The target is large ribosomal subunit protein uL18: MITKIDKNKVRKKRHARVRSKISGTESRPRLNVFRSNKNIYAQIIDDVNGVTLASASNLDKDFGSAESKVDAASKVGELVAKRASEKGITSVTFDRGGYLYHGRVKALAEAARENGLEF

The starting antibody Fv, numbered sequentially along each chain: VH: QVQLVQSGAEVKKPGSSVKVSCKASGYTSSKGAISWVRQAPGQGLEYLGIIILRFGIANYNEKFKGRVTITADKSTSTAYMELSSLRSEDTAVYYCARLITKYGVEHGDRIVWGQGTMVTVSS VL: DVVMTQSPLSLPVTLGQPASISCRSSQSLLDTFGVNQLYWFQQRPGQSPRRLIYEASNRDSGVPDRFSGSGSGTDFTLKISRVEAEDVGVYYCMQGYTSIRTFGQGTKLEIK

Here is the predicted structure of the unmutated complex.
Amino acid sequence: MITKIDKNKVRKKRHARVRSKISGTESRPRLNVFRSNKNIYAQIIDDVNGVTLASASNLDKDFGSAESKVDAASKVGELVAKRASEKGITSVTFDRGGYLYHGRVKALAEAARENGLEF
Amino acid sequence: QVQLVQSGAEVKKPGSSVKVSCKASGYTSSKGAISWVRQAPGQGLEYLGIIILRFGIANYNEKFKGRVTITADKSTSTAYMELSSLRSEDTAVYYCARLITKYGVEHGDRIVWGQGTMVTVSS
Amino acid sequence: DVVMTQSPLSLPVTLGQPASISCRSSQSLLDTFGVNQLYWFQQRPGQSPRRLIYEASNRDSGVPDRFSGSGSGTDFTLKISRVEAEDVGVYYCMQGYTSIRTFGQGTKLEIK
Repeated sequence: MITKIDKNKVRKKRHARVRSKISGTESRPRLNVFRSNKNIYAQIIDDVNGVTLASASNLDKDFGSAESKVDAASKVGELVAKRASEKGITSVTFDRGGYLYHGRVKALAEAARENGLEF
Repeated sequence: QVQLVQSGAEVKKPGSSVKVSCKASGYTSSKGAISWVRQAPGQGLEYLGIIILRFGIANYNEKFKGRVTITADKSTSTAYMELSSLRSEDTAVYYCARLITKYGVEHGDRIVWGQGTMVTVSS
Repeated sequence: DVVMTQSPLSLPVTLGQPASISCRSSQSLLDTFGVNQLYWFQQRPGQSPRRLIYEASNRDSGVPDRFSGSGSGTDFTLKISRVEAEDVGVYYCMQGYTSIRTFGQGTKLEIK
């Protein structure tokens, strides 16, 4: 009754292959997006050194409030751009985390761009 | 349309400082970033740094660390570049510009350079 | 620092003939979405620079189609299919890959 082995192996291989193709460095770190049903997170990652240089989410202490999930995503994009800029980071490579480029992910990316990140 | 209008030419003595202004106007004057670039007479372009007007956050070319300060006044959409401890080799035209921007609704706002500010350092 | 190297540095061209300017970077400018972070600027005598090409191959609005950009990774080219009198000036490549931009040395185009 278990046919999950082939599908699980494919997902694990695809996940590893995607990570190896999208890699952030100190000079051009990776803007990573993760979302759940209620929350959205952004990280600026140097994959070579294994460090997160900046991050933001709608759960942050200084986040404030939002009118919708899309509005929250825009504010997370603005906040991560501000925090990246405070670290001298303007150029990033965007990793949409396997999500489609619309809705909350698009709102986050466009807000980050409007607030000085370039990708 | 977006314009970047810079303050006028300046003559300075070595060891002093200069502050050049760059006023952004138009639809997207508060969005994105403003870069500063200089050009010594007969020479090429040299990048100084960048500021995000909305946040007042600046980042600098390491070559100028400690001598250049880039600031912003969000209420007037104006960026400022201050260069201290001036030397004769700092004689140049100083530009503000939007170098990378491809985002926005204004067709002419994608690339804008200020008119340049000549700074002459002589004794 | 990302070093940008242009050649030639001086380019005399007969009016109506093609011109080609090379730009090489010390590291790849190709991002993981396949976009080359390479920009071309023109500076006419006595004027501020203006951008001609963004992301290696895209002409800005108002730039004549005799200008074209090509290349990928570390090697890039700006071509002018037929040089006109108003094309006199200095041409610069710039990388936008890192947060601190760097320019090539410039190529001075002159009509001979």

All structures and binding outcomes here are computed predictions, not lab measurements.

Would the light-chain D31T variant be a stronger or a weaker candidate for binding? In the starting design, D31 sits in CDR-L1 and forms a salt bridge with the target's R28.

Result: Far weaker, the prediction says. The variant cannot be placed reliably on the target, so its contacts are unknown. Threonine has no negative charge to offer an arginine, which makes the missing salt bridge a likely cause. The starting design remains the incumbent, the best so far.

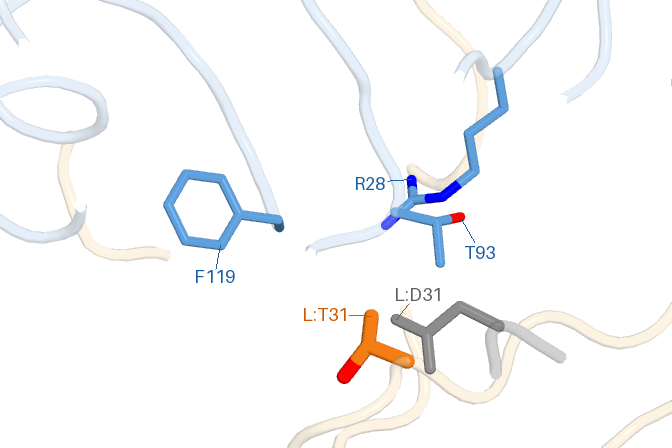
Light-chain D31T near target R28, T93 and F119, with the old side chain gray, the new one orange and target residues blue. Here and below, any dashes link polar atoms that lie close in one sampled model; the text counts only contacts that most of the models share.

Is light-chain R101F an improvement or a regression? This CDR-L3 arginine hydrogen-bonds to target S91 and makes a salt bridge with target E118.

Result: A large regression in predicted binding, with no dependable model of the complex. Phenylalanine supplies bulk but neither a charge nor a side-chain hydrogen bond, so it probably leaves both partners unsatisfied.

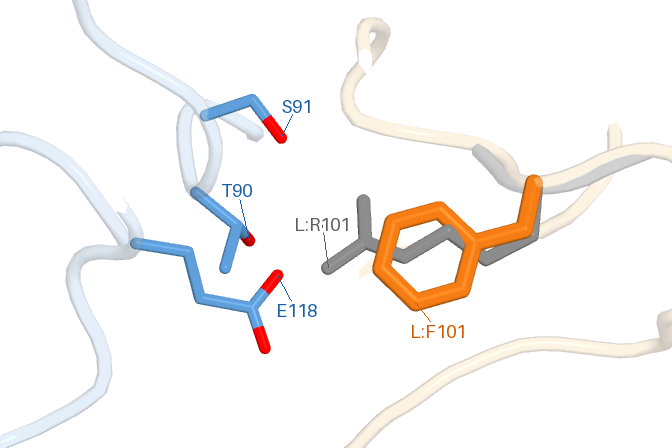
Light-chain R101F, overlaid on the incumbent's pose, with target T90, S91 and E118.

Is the binder improved by light-chain R101Q? Here a polar, neutral side chain replaces the arginine that reaches target S91 and E118.

Result: It appears not; modelled binding worsens sharply, and the pose is again uncertain. Glutamine can donate hydrogen bonds, but it is shorter than arginine and uncharged. Together, the two substitutions suggest that this position needs positive charge, reach or both.

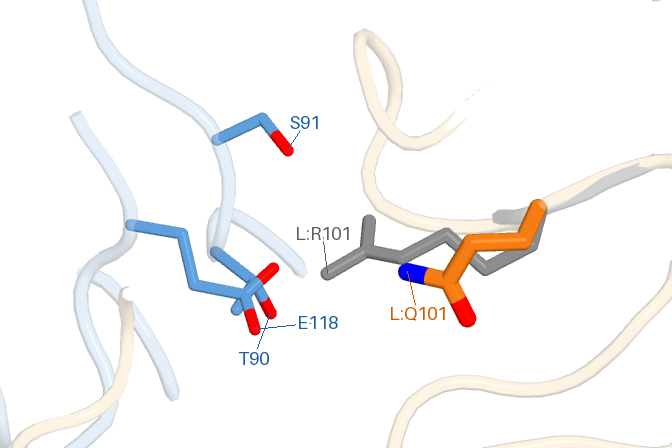
Light-chain R101Q, overlaid on the incumbent's pose, with target T90, S91 and E118.

Does light-chain S99Y make a better, worse or equivalent binder? S99, in CDR-L3, nestles against target I89 and T90 and hydrogen-bonds to the backbone of target T90 and S91.

Result: A much worse binder, by prediction. No trustworthy arrangement of the complex emerges. A serine so close to the target's backbone probably occupies a space too tight for a tyrosine ring.

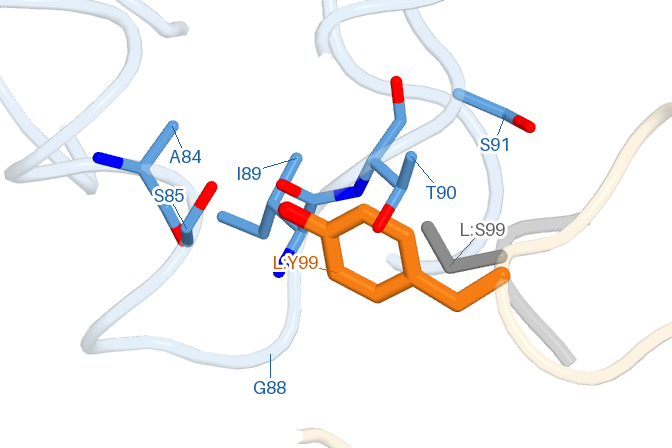
Light-chain S99Y, overlaid on the incumbent's pose, with target residues including G88, I89, T90 and S91.

Does heavy-chain Y103K reduce predicted affinity? The tyrosine, in CDR-H3, rests against R113 and E114 on a target helix.

Result: No, it raises it, and this variant becomes the incumbent. The lysine keeps contact with target E114 and adds a salt bridge to it. More of the loop engages too: the backbone of heavy-chain G104 hydrogen-bonds to target E110, while heavy-chain E106 pairs with target R96 and touches target Y101. Light-chain S99 loses its contact with target I89. The gain plausibly comes from matching an acidic spot with a positive charge, which may help seat the rest of CDR-H3.

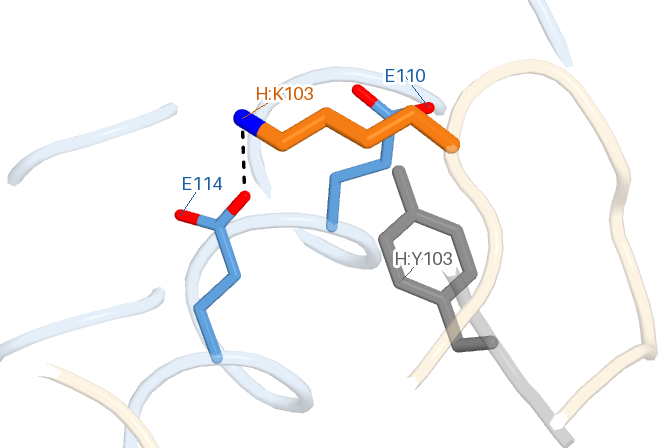
Heavy-chain Y103K with target E110 and E114, the earlier binder overlaid on the new pose.

Which is expected to bind more strongly, heavy-chain G32R or the incumbent? G32, in CDR-H1, shares a backbone-to-backbone hydrogen bond with target E114.

Result: The incumbent is predicted to bind more strongly. The arginine hydrogen-bonds to the backbone of target R113 and leans on E114, and heavy-chain R54 and I100 pick up target N115 and E118, respectively. But the original backbone bond is gone, heavy-chain K103 loses its hold on target E114, and heavy-chain I52 parts from target N115. The large side chain seems to displace better interactions than it brings.

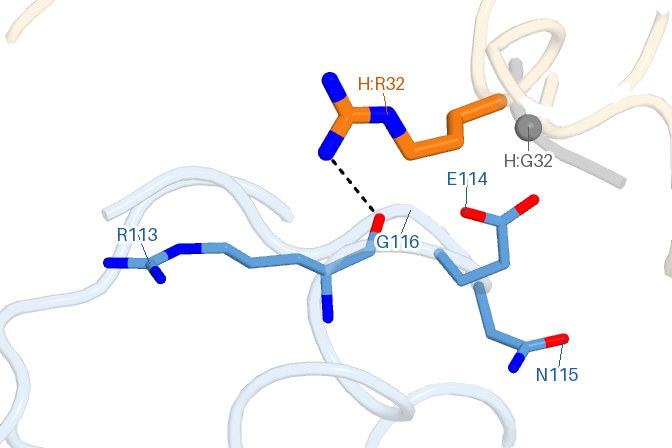
Heavy-chain G32R with target R113, E114, N115 and G116.

Would light-chain V35R be a stronger or a weaker candidate? This CDR-L1 valine has no consistent contact with the target.

Result: Stronger, according to the prediction, so V35R joins heavy-chain Y103K in the incumbent. The arginine finds no lasting partner on the target either, so the contacts do not explain the gain. Longer-range electrostatics or an effect on loop shape is possible.

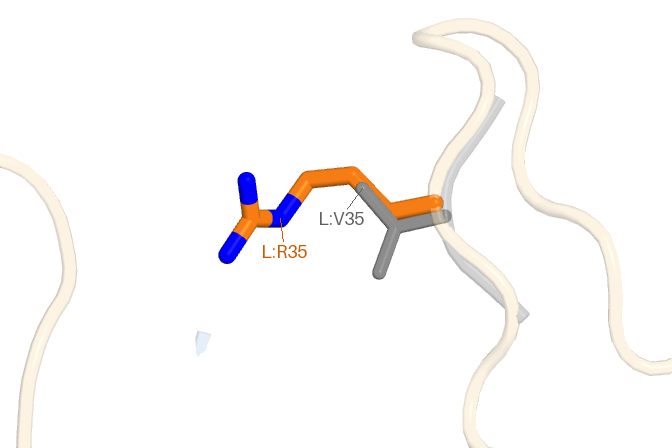
Light-chain V35R, with no target residue close enough to be drawn.

Is heavy-chain K103P an improvement or a regression over the incumbent? The CDR-H3 lysine forms a salt bridge with target E114.

Result: A regression in computed binding. Proline only grazes target E110, and the salt bridge disappears. Lysine outperforms both tyrosine and proline here, which points to its charge, though proline may also constrain the loop unfavorably.

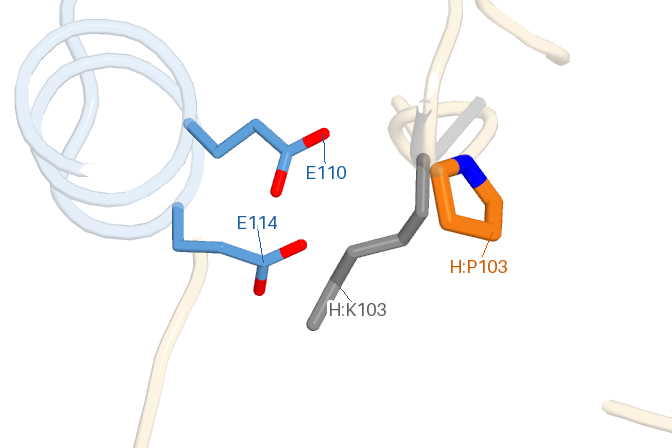
Heavy-chain K103P with target E110 and E114.

Is the binder improved by light-chain F33G? In the incumbent, this CDR-L1 phenylalanine lies against target T93, F94 and D95.

Result: It appears so; predicted binding strengthens, and F33G is carried forward. Glycine only brushes target I22 and T93, but its neighbors rearrange. Light-chain D31 leaves target T93 and recovers the salt bridge with R28, which had lapsed in the preceding incumbent, and light-chain T32 hydrogen-bonds to the backbone of target S23. Removing the ring probably gives the loop the room or flexibility to make these polar contacts. A side chain can touch the target and still be in the way.

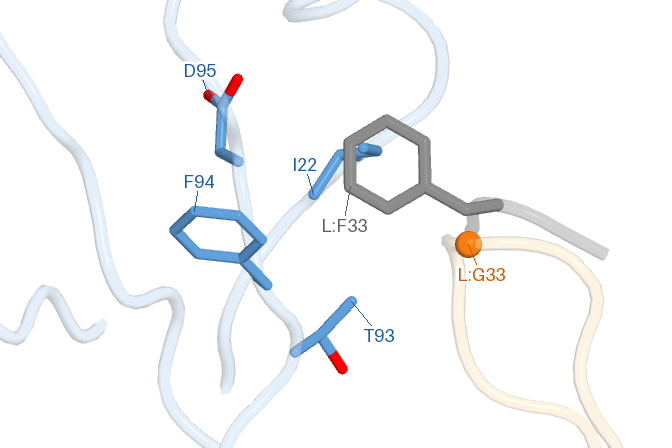
Light-chain F33G with target I22, T93, F94 and D95.

Does light-chain S99D give a better, worse or equivalent binder? The CDR-L3 serine now sits against target T90, hydrogen-bonding to its side chain and to the backbone of target T90 and S91.

Result: A far worse binder in the model. Locally the aspartate looks comfortable: it keeps those hydrogen bonds, adds one to target S91 and touches target I89. Elsewhere, however, heavy-chain N59 loses its bond to the backbone of target S85, and the backbone of light-chain G96 loses its bond to target S91. Fitting a larger, charged group into this snug site may disturb its surroundings and carry a cost for shedding water. As with tyrosine, the small, neutral serine seems the better fit.

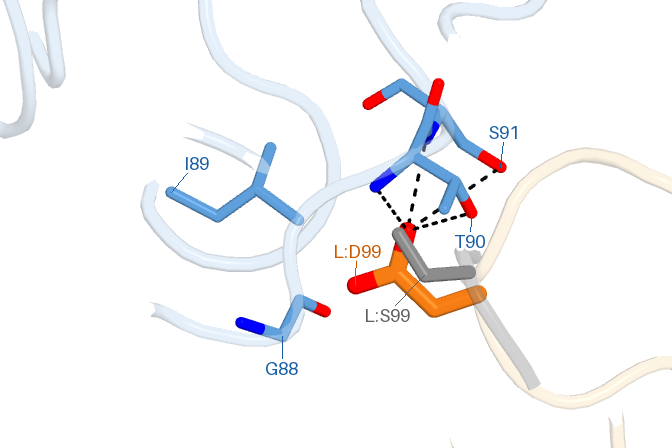
Light-chain S99D with target G88, I89, T90 and S91.

Does heavy-chain T101V reduce predicted affinity? T101, in CDR-H3, rests against target R113.

Result: No, it leaves it about as is, and the incumbent keeps its threonine. Valine touches target R113 and E114, while heavy-chain K31 loses a salt bridge with that same glutamate. Valine and threonine have similar shapes, so the hydroxyl may matter little, or the gain and loss may cancel.

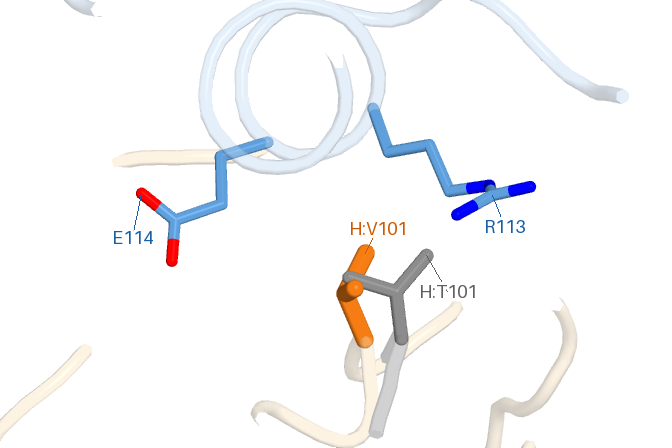
Heavy-chain T101V with target R113 and E114.

Which is expected to bind more strongly, heavy-chain I50F or the incumbent? I50, in CDR-H2, makes only glancing contact with target T90 and E118.

Result: The incumbent has the stronger computed binding. The phenylalanine settles against target T90, and the backbone of heavy-chain V105 gains a hydrogen bond to target Y101. These added contacts do not account for the decline; the ring may crowd nearby binder residues.

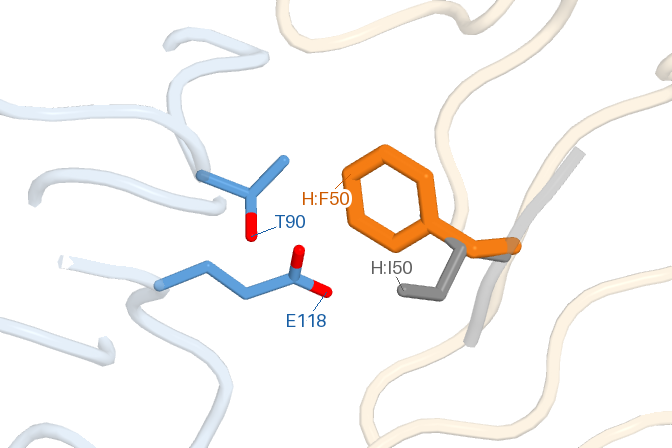
Heavy-chain I50F with target T90 and E118.

Would heavy-chain G32P be a stronger or a weaker candidate? The CDR-H1 glycine still holds its backbone hydrogen bond with target E114.

Result: Far weaker, as modelled. Proline makes no persistent contact with the target. Heavy-chain K31, L99 and T101 also lose their contacts with target E114, E118 and R113, respectively, although heavy-chain I100 picks up E118. Proline lacks a backbone NH and restricts the shape of the chain. Since arginine also forfeits the backbone bond, glycine probably allows a close approach that neither replacement can manage.

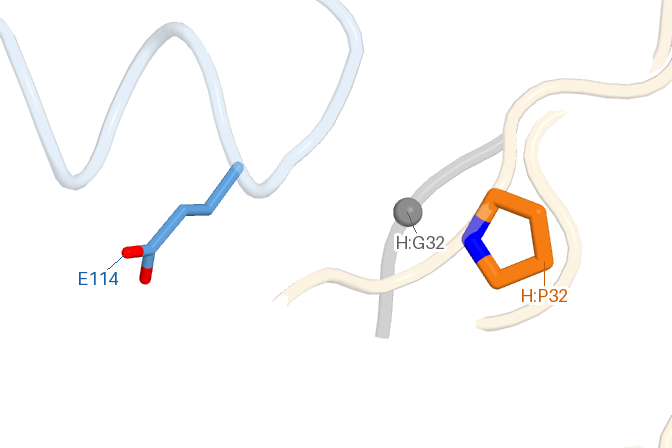
Heavy-chain G32P with target E114.

Is light-chain R35E an improvement or a regression? In the incumbent, this CDR-L1 arginine just skims target F119.

Result: A predicted regression, so arginine stays. The glutamate has no stable target contact, and heavy-chain H107 loses a hydrogen bond to target R113. Arginine ranks above both valine and glutamate in their respective comparisons, suggesting an indirect preference for positive charge, though the contacts leave the mechanism open.

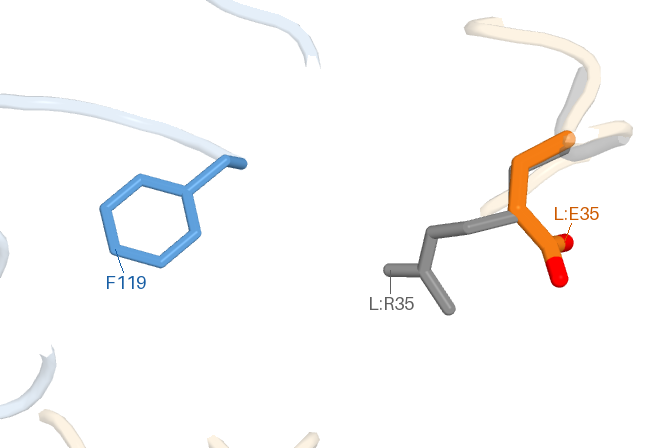
Light-chain R35E with target F119.

The best design of the series combines heavy-chain Y103K with light-chain F33G/V35R. It is predicted to bind far better than the start, and its interface is modelled with confidence.

Its sequence: VH: QVQLVQSGAEVKKPGSSVKVSCKASGYTSSKGAISWVRQAPGQGLEYLGIIILRFGIANYNEKFKGRVTITADKSTSTAYMELSSLRSEDTAVYYCARLITKKGVEHGDRIVWGQGTMVTVSS VL: DVVMTQSPLSLPVTLGQPASISCRSSQSLLDTGGRNQLYWFQQRPGQSPRRLIYEASNRDSGVPDRFSGSGSGTDFTLKISRVEAEDVGVYYCMQGYTSIRTFGQGTKLEIK

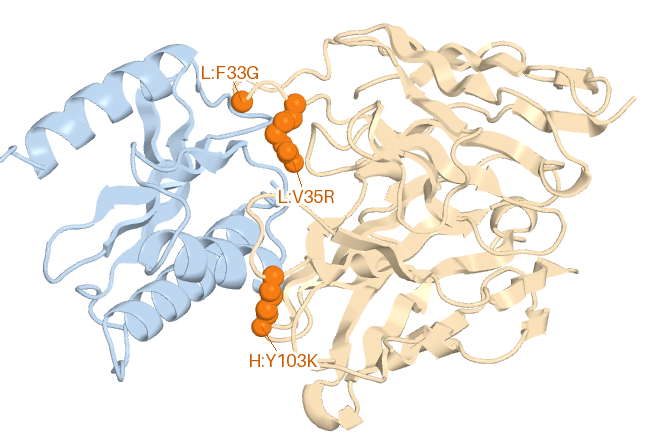
The whole final complex, with the target pale blue, the binder pale orange and the side chains that differ from the start as orange spheres.

So what does uL18 want from a binder? The predictions favor matched charges at several points: a lysine at heavy-chain 103 for target E114, an arginine at light-chain 101 for target E118 and S91, and an aspartate at light-chain 31 for target R28. They also favor arginine at light-chain 35, despite its lack of a firm partner. In the final model, heavy-chain R54 and E106 add salt bridges with target E78 and R96, and the hydrophobic heavy-chain F55 and I57 cover the helix around target K82, though no variant tests these positions.

Where the loops come close to the target, the predictions favor small residues. Glycine at heavy-chain 32 preserves a backbone bond with target E114, serine at light-chain 99 fits against target T90 and S91, and glycine at light-chain 33 appears to free its neighbors to engage. They disfavor removing the paired charges, proline at heavy-chain 32 or 103, negative charge at light-chain 35 or 99, and extra bulk at heavy-chain 32 or 50 or light-chain 99, even when the larger side chain makes new contacts.